The starting design is an antibody Fv that sits across a short loop and the adjoining helices of sporulation protein Spo0E from Bacillaceae. Nothing here has been tested at the bench: the structures and all changes in binding are a model's predictions.

Target sequence: MKVSKQVKSENMSLLLEIYNLKNHLNELYAKKGPANGEYISFSIKLDLLLKQYMEEKLIMLGDELKEMTKNNSYSAT

Starting Fv: VH: QITLKESGPTLVKPTQTLTLTCTFSGFSMSTPFVMVSWIRQPPGKALEWLALISYLDQTFNNPSLKSRLTVTKDTSKNQVVLTMTNMDPVDTATYYCARGKGFIPFGYWGQGTLVTVSS VL: DIQMTQSPSSLSTSVGDRVTITCRASQGISSYLAWYQQKPGKAPKLLIYEASTLHSGVASRFSGSGSGTDFTFTISSLQPEDVATYFCQQSSDAPWTFGQGTKLEIK

This is the structural model for those sequences.
Amino acid sequence: MKVSKQVKSENMSLLLEIYNLKNHLNELYAKKGPANGEYISFSIKLDLLLKQYMEEKLIMLGDELKEMTKNNSYSAT
Amino acid sequence: QITLKESGPTLVKPTQTLTLTCTFSGFSMSTPFVMVSWIRQPPGKALEWLALISYLDQTFNNPSLKSRLTVTKDTSKNQVVLTMTNMDPVDTATYYCARGKGFIPFGYWGQGTLVTVSS
Amino acid sequence: DIQMTQSPSSLSTSVGDRVTITCRASQGISSYLAWYQQKPGKAPKLLIYEASTLHSGVASRFSGSGSGTDFTFTISSLQPEDVATYFCQQSSDAPWTFGQGTKLEIK
């Protein structure tokens, strides 16, 4: 009997939002420079989104490590 | 506590170069979204923004003075330096440095230094 | 450059009165507007940023409102220590620009 593995997918909605925001910021900086209210505001938003992505990634890695430890416990006699 | 203080000459002759140093404490230029700006105020007149430098070494100089202005930073000394060339009597003003962060453009100001340009 | 026009240029009123100062931008600046207080011989002090957000340590009698091109600064009940010049400043587009100021006096 074959056991299927569930692989947790990346938050593709968040990654797309980060990608689109980075592109918008690059265009805004090229056009308006760093002393622009929208550039500053969206730079702060990007920082928050990147922190959210990294936090979600760390949770996923922690869950994977916990599963590896649990499997090793089952193999012990 | 955040403080800023301007230092440099108070009397400059026409055509000379002005160098002002902003020395600050209570924050670092490495702090995300921090900016330090230079602003001047001629006696009895409106404030005029001159230049900024950001935590990412991004700079902006007011286009009306662009070729005359250079702004640099020394993060290890907690200093930002303004250089302004070819001074003229119309440049007589009190010069301020100020810290912004994120949505706050000028949250903290130095006491200012009066620079007089005359023969 | 975005021009900032304040009204009135000066104002004389009584302690306890409501004070209203307006600021108009020559083009839309969203809510990227700050209000400052400046007393003679002193550096400006930030009161309000993003049109309506009170800066830390600023008394609650100060408030701001508006977006786009028309902004209002209000002192709900004038105190003797509020005698100063008040000015707005936009941070939407470089160069960042200031209003000419409103001188507030007590009768």
């Amino acid at each position: 009997m074959k056991v299927s593995k569930q692989v947790k997918s990346e938050n593709m909605s968040l990654l797309l939002e980060i990608y689109n925001l980075k592109n918008h910021l690059n265009e805004l900086y090229a056009k308006k420079g760093p002393a622009n209210g929208e550039y500053i505001s969206f730079s702060i938003k990007l920082d928050l989104l990147l922190k959210q992505y990294m936090e979600e990634k760390l949770i996923m890695l922690g869950d994977e490590l916990k599963e590896m430890t649990k499997n090793n416990s089952y193999s012990a006699t | 506590q955040i403080t800023l203080k301007e230092s440099g000459p108070t009397l400059v002759k026409p055509t000379q170069t002005l160098t002002l140093t902003c020395t600050f404490s209570g924050f670092s230029m490495s702090t995300p979204f921090v900016m330090v700006s230079w602003i001047r105020q001629p006696p009895g007149k409106a404030l005029e923004w001159l230049a900024l430098i950001s935590y990412l070494d991004q700079t902006f100089n007011n286009p009306s003075l662009k070729s005359r202005l250079t702004v640099t930073k020394d993060t290890s000394k907690n200093q930002v330096v303004l250089t302004m060339t070819n001074m003229d009597p119309v440049d007589t003003a009190t010069y301020y440095c100020a810290r912004g962060k994120g949505f706050i453009p000028f949250g903290y100001w130095g006491q200012g230094t009066l620079v007089t340009v005359s023969s | 450059d975005i021009q900032m026009t304040q009204s009135p240029s000066s104002l004389s009123t009584s302690v306890g009165d409501r004070v209203t100062i307006t600021c108009r931008a020559s083009q839309g600046i969203s809510s990227y507007l700050a209000w400052y207080q400046q007393k003679p011989g002193k550096a400006p002090k930030l009161l309000i940023y993003e049109a309506s957000t009170l800066h830390s340590g600023v008394a609650s009698r100060f408030s701001g409102s508006g977006s786009g091109t028309d902004f209002t600064f209000t002192i709900s009940s004038l105190q003797p220590e509020d005698v100063a010049t008040y000015f707005c400043q936009q941070s939407s587009d470089a160069p960042w620009t200031f209003g000419q100021g409103t001188k507030l006096e007590i009768k």

Antibody residues carry HC or LC for heavy or light chain and are numbered sequentially along each; residues without a prefix are the target's.

CDR-L3 grips the loop and the start of the following helix. The backbone of LC Ser91, LC Ser92 and LC Ala94 hydrogen-bonds along Ala35, Asn36 and Gly37, while LC Asp93 forms a salt bridge with Lys32. LC Trp96 lies against Ala35 and Ile40, and LC Tyr32 covers Gly37 and Glu38. HC Gln58 meets Tyr29, Pro34 and Tyr39, and HC Phe33 and HC Phe103 rest on the helix around Ile44. This design is the first baseline, and each candidate is built on whichever baseline is current.

Asparagine in place of HC Ser54 gives a poorer predicted binder. The serine has no steady contact, whereas the asparagine reaches Tyr29 and the pose shifts. New packing appears on Pro34, but HC Phe33 leaves Asp47, HC Met35 leaves Ile40 and HC Trp49 leaves Ala35, apparently an unfavorable exchange.

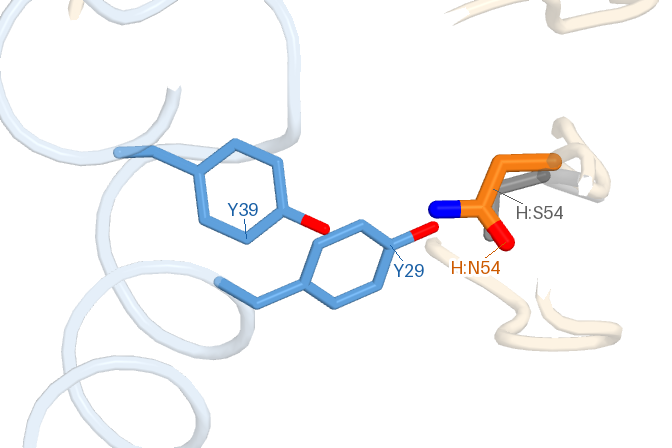
Asparagine (orange) in place of HC Ser54 (gray) near target Tyr29 and Tyr39 (blue), with the old binder laid onto the new pose. Dashes in these pictures mark polar contacts in a single prediction; the discussion ignores those that don't recur across predictions.

With leucine in place of HC Phe103, the Fv is predicted to bind better and becomes the baseline. This CDR-H3 residue keeps Ser41 and trades Ile44 for Ile40, which HC Met35 releases. A smaller, branched hydrophobe may fit this part of the helix more comfortably than a ring.

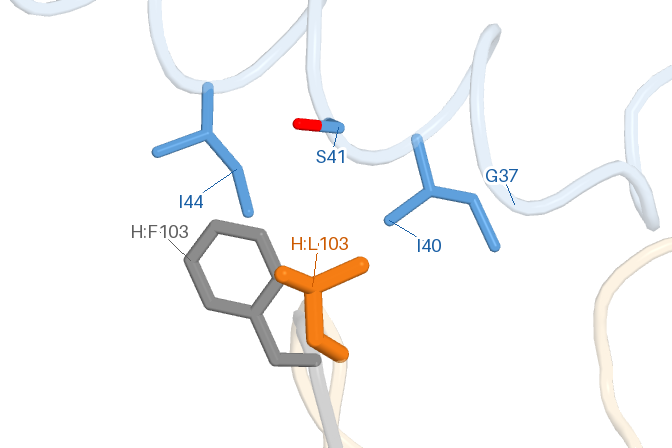
Leucine in place of HC Phe103, with Gly37, Ile40, Ser41 and Ile44.

Asparagine in place of LC Tyr32 ranks far worse. The CDR-L1 tyrosine hydrogen-bonds to the Gly37 backbone and lies over Gly37, Glu38 and Ser41; without it, the model cannot place the antibody reliably. Glycine leaves the helix surface exposed, and asparagine is probably too short to cover it.

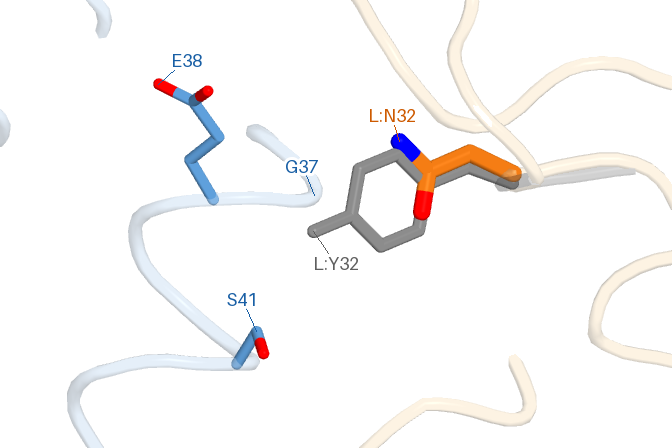
Asparagine in place of LC Tyr32, laid onto the earlier pose beside Gly37, Glu38 and Ser41.

Histidine in place of HC Leu103, together with phenylalanine in place of LC Trp96, is expected to make a much weaker binder. No dependable pose emerges. Histidine brings polarity to where leucine meets Ile40, and phenylalanine lacks the indole NH that can bond to the Ala35 backbone. Either mutation could be responsible.

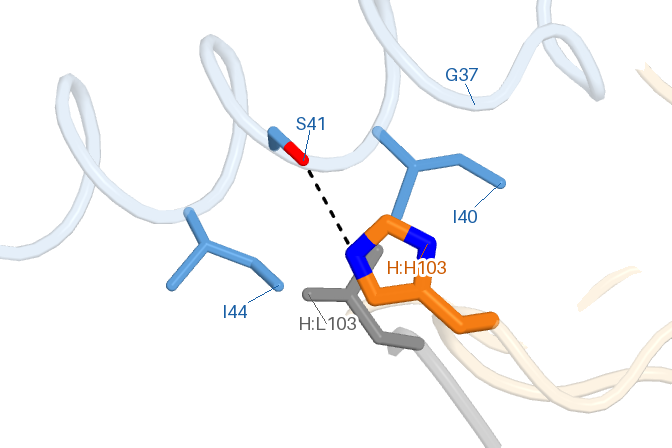
Histidine in place of HC Leu103, with Gly37, Ile40, Ser41 and Ile44.

A candidate with glutamate in place of HC Gln58 and glutamine in place of LC Ser91 is less likely to bind, by the model. The glutamate still touches Tyr29 and Pro34 but gives up the hydrogen bond to Tyr39. LC Gln91 keeps its backbone bond to Gly37, yet the bonds from LC Tyr32 to Gly37 and LC Ala94 to Ala35 disappear. The cost cannot be assigned to either mutation alone.

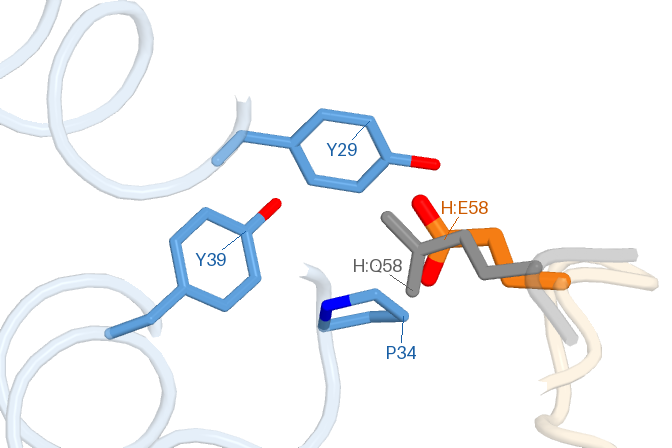
Glutamate in place of HC Gln58, with Tyr29, Pro34 and Tyr39.

Lysine in place of HC Leu56 leaves predicted binding about the same, and the baseline stands. Neither side chain engages the target steadily from this part of CDR-H2.

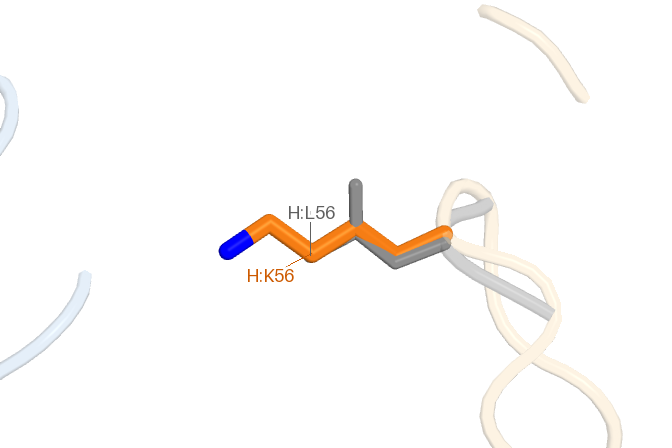
Lysine in place of HC Leu56, with no target residue near enough to draw.

Phenylalanine in place of HC Leu103, with glycine in place of LC Ser91, is predicted to bind far worse. The pose becomes uncertain. This amounts to the starting design plus the glycine, which casts suspicion on added flexibility in the backbone that bonds to Gly37, although losing the leucine probably costs something too.

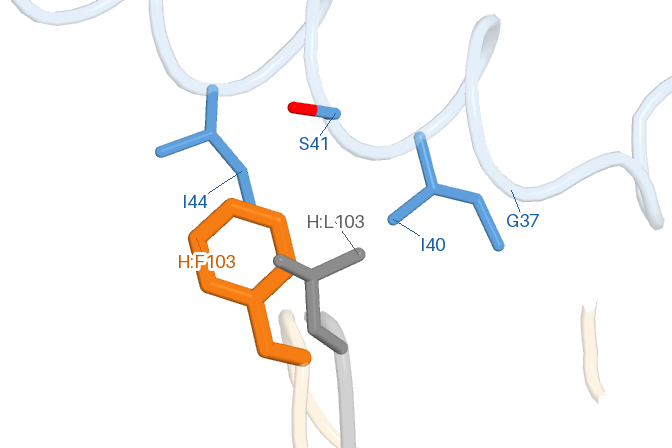
Phenylalanine in place of HC Leu103, laid onto the earlier pose beside Gly37, Ile40, Ser41 and Ile44.

Asparagine in place of HC Ser54, with lysine in place of HC Thr59, ranks better, and both are carried forward. The asparagine now grazes Pro34, and the lysine only brushes it, as the threonine does, so the contacts hardly explain the gain. The same asparagine ranks worse by itself in the starting design, but that background differs, and the lysine cannot be given sole credit.

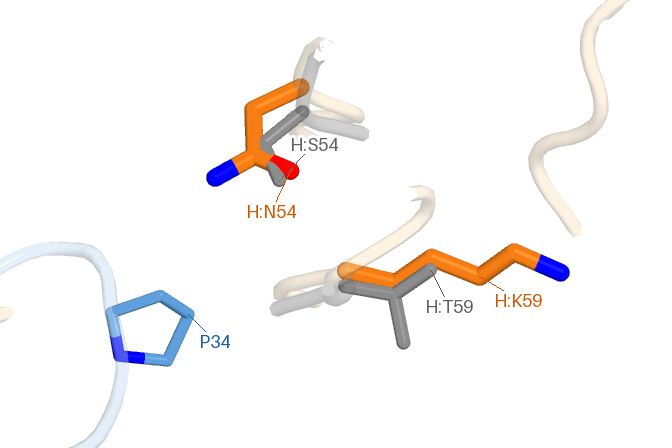
Lysine in place of HC Thr59 and asparagine in place of HC Ser54, with Pro34.

Glycine in place of LC Ser92 makes little difference to the ranking and is not kept. The hydrogen bonds to Asn36 and Gly37 come from the main chain and survive, though LC Ala94 loses its bond to Ala35.

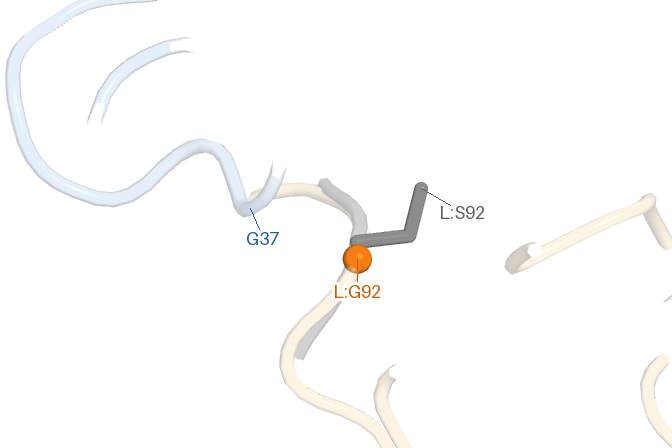
Glycine in place of LC Ser92, beside Gly37.

Aspartate in place of LC Tyr32 and tyrosine in place of LC Asp93 together give a far poorer predicted binder. The model settles on no trustworthy pose. One mutation strips the ring from Gly37 and would put a negative charge near Glu38; the other removes the carboxylate that pairs with Lys32 and bonds to Asn36. Both are plausible liabilities.

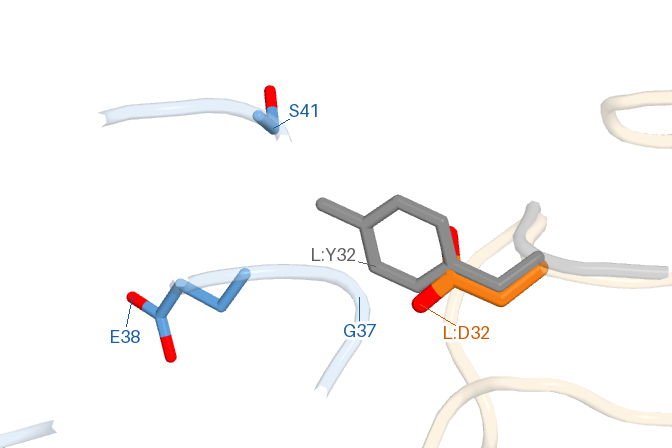
Aspartate in place of LC Tyr32, laid onto the earlier pose beside Gly37, Glu38 and Ser41.

With methionine in place of LC Ser92, the candidate is expected to bind about as well as the baseline. The backbone bonds persist and the longer side chain reaches Glu38, to no evident benefit, so serine stays.

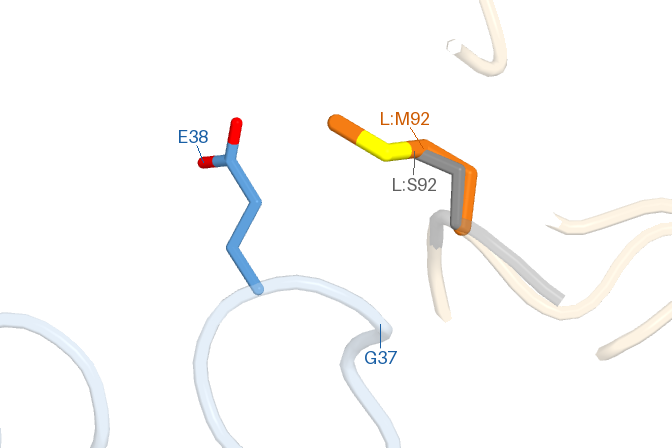
Methionine in place of LC Ser92, with Gly37 and Glu38.

Tyrosine in place of LC Ser92 also ranks about level and is set aside. It keeps the backbone bonds and leans on Glu38, while LC Tyr32 gains a hydrogen bond to Ser41. Added contact need not mean a better prediction.

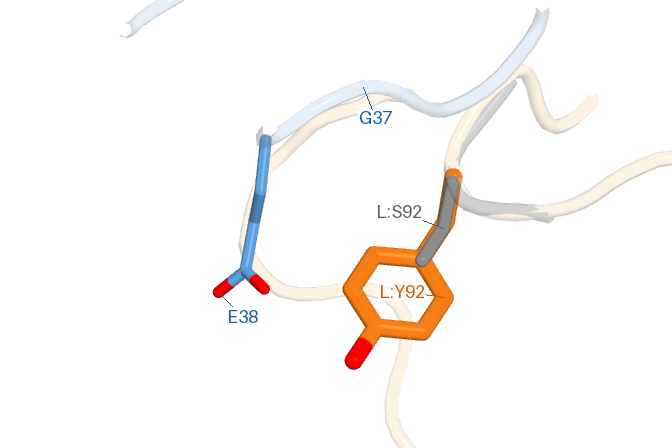
Tyrosine in place of LC Ser92, with Gly37 and Glu38.

Serine in place of HC Phe60 yields a better predicted binder, which becomes the baseline. The phenylalanine has no consistent contact, whereas the serine sits against Pro34. HC Leu52 also meets Ala35, and LC Tyr32 bonds to Ser41. Removing bulk may let CDR-H2 settle closer to the target's loop.

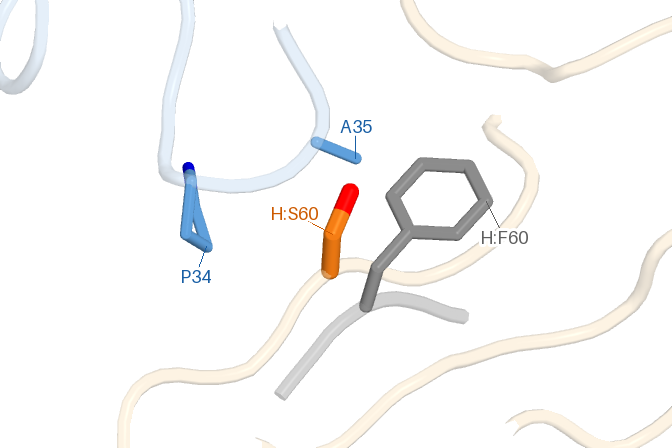
Serine in place of HC Phe60, with Pro34 and Ala35.

Isoleucine in place of HC Phe33 is about as likely to bind, by the model, and is not adopted. The shorter CDR-H1 side chain holds Ser43 and Ile44 but falls short of Asp47. HC Leu103 picks up Ile44, perhaps compensating.

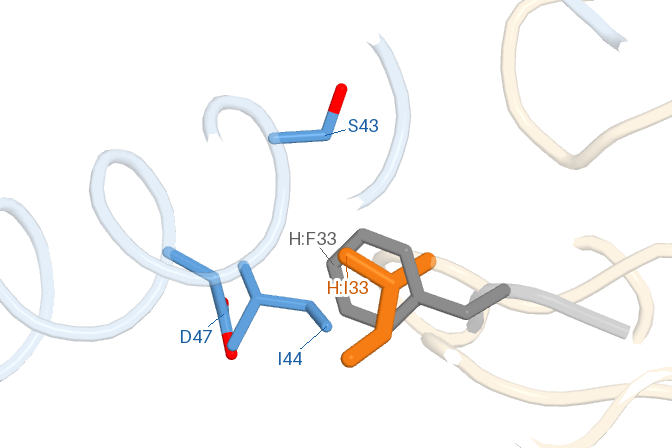
Isoleucine in place of HC Phe33, with Ser43, Ile44 and Asp47.

Valine in place of HC Phe33 leaves the ranking essentially unchanged, so phenylalanine remains. Valine likewise keeps Ser43 and Ile44, with HC Pro32 taking over Asp47 and HC Leu103 reaching Ile44. The site seems to accept hydrophobes of quite different sizes.

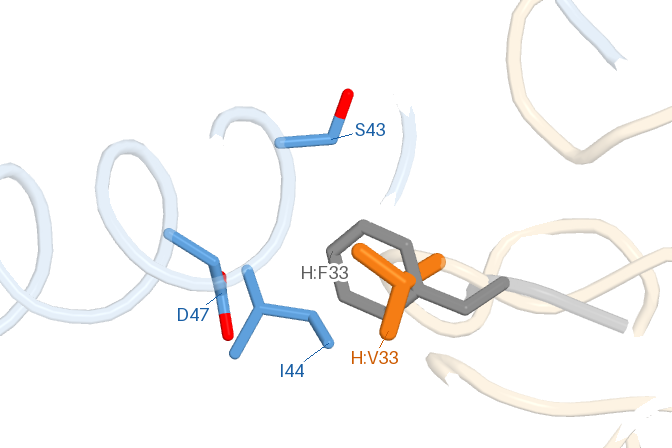
Valine in place of HC Phe33, with Ser43, Ile44 and Asp47.

Arginine in place of LC Tyr32 is predicted to bind about as well, and the baseline holds. It only skims Gly37 and Ser41, where tyrosine hydrogen-bonds. The backbone bonds from LC Ser91 to Gly37 and LC Ala94 to Ala35 go too, as does the contact of LC Trp96 with Ile40. These losses leave the level outcome unexplained, though arginine's length may supply cover that asparagine cannot.

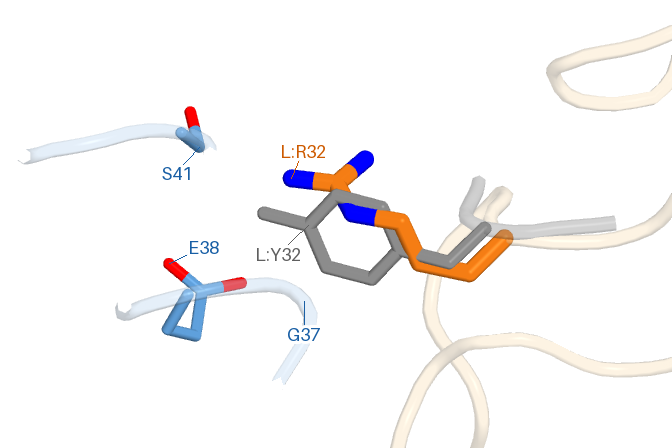
Arginine in place of LC Tyr32, with Gly37, Glu38 and Ser41.

Aspartate in place of LC Ser92 ranks much like the baseline and is not retained. The main-chain bonds to Asn36 and Gly37 again hold, while LC Tyr32 slips off Glu38.

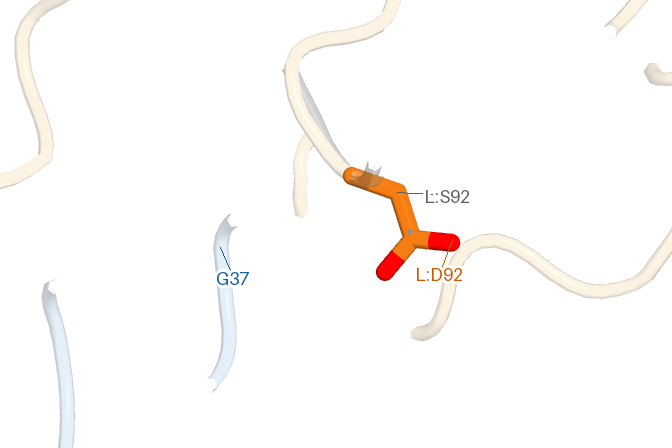
Aspartate in place of LC Ser92, beside Gly37.

The best design overall carries HC Asn54, HC Lys59, HC Ser60 and HC Leu103 with the original LC. It ranks far better than the start, and its interface is modelled with confidence.

Final Fv: VH: QITLKESGPTLVKPTQTLTLTCTFSGFSMSTPFVMVSWIRQPPGKALEWLALINYLDQKSNNPSLKSRLTVTKDTSKNQVVLTMTNMDPVDTATYYCARGKGLIPFGYWGQGTLVTVSS VL: DIQMTQSPSSLSTSVGDRVTITCRASQGISSYLAWYQQKPGKAPKLLIYEASTLHSGVASRFSGSGSGTDFTFTISSLQPEDVATYFCQQSSDAPWTFGQGTKLEIK

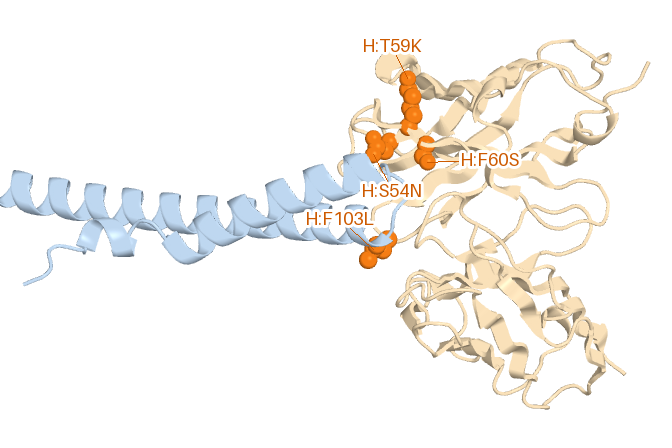
The whole final complex, with the target pale blue, the binder pale orange and side chains that differ from the start as orange spheres.

The predictions favor a binder that holds Ala35 to Gly37 through the CDR-L3 backbone, with LC Asp93 facing Lys32 and LC Trp96 against Ala35 and Ile40. The side chain at LC 92 matters little. LC 32 appears to need a large one, with tyrosine making the fuller contact and arginine tolerated. Along the helix, leucine is preferred to phenylalanine at HC 103, while phenylalanine, isoleucine or valine serves at HC 33. Around Pro34, the favored arrangement is a small residue at HC 60, HC Gln58 bonded to Tyr39, and HC Asn54 paired with HC Lys59. The predictions argue against a short polar residue at LC 32 and, on the weaker evidence of paired mutations, against glycine or glutamine at LC 91, histidine at HC 103, glutamate at HC 58, and giving up LC Asp93 or LC Trp96.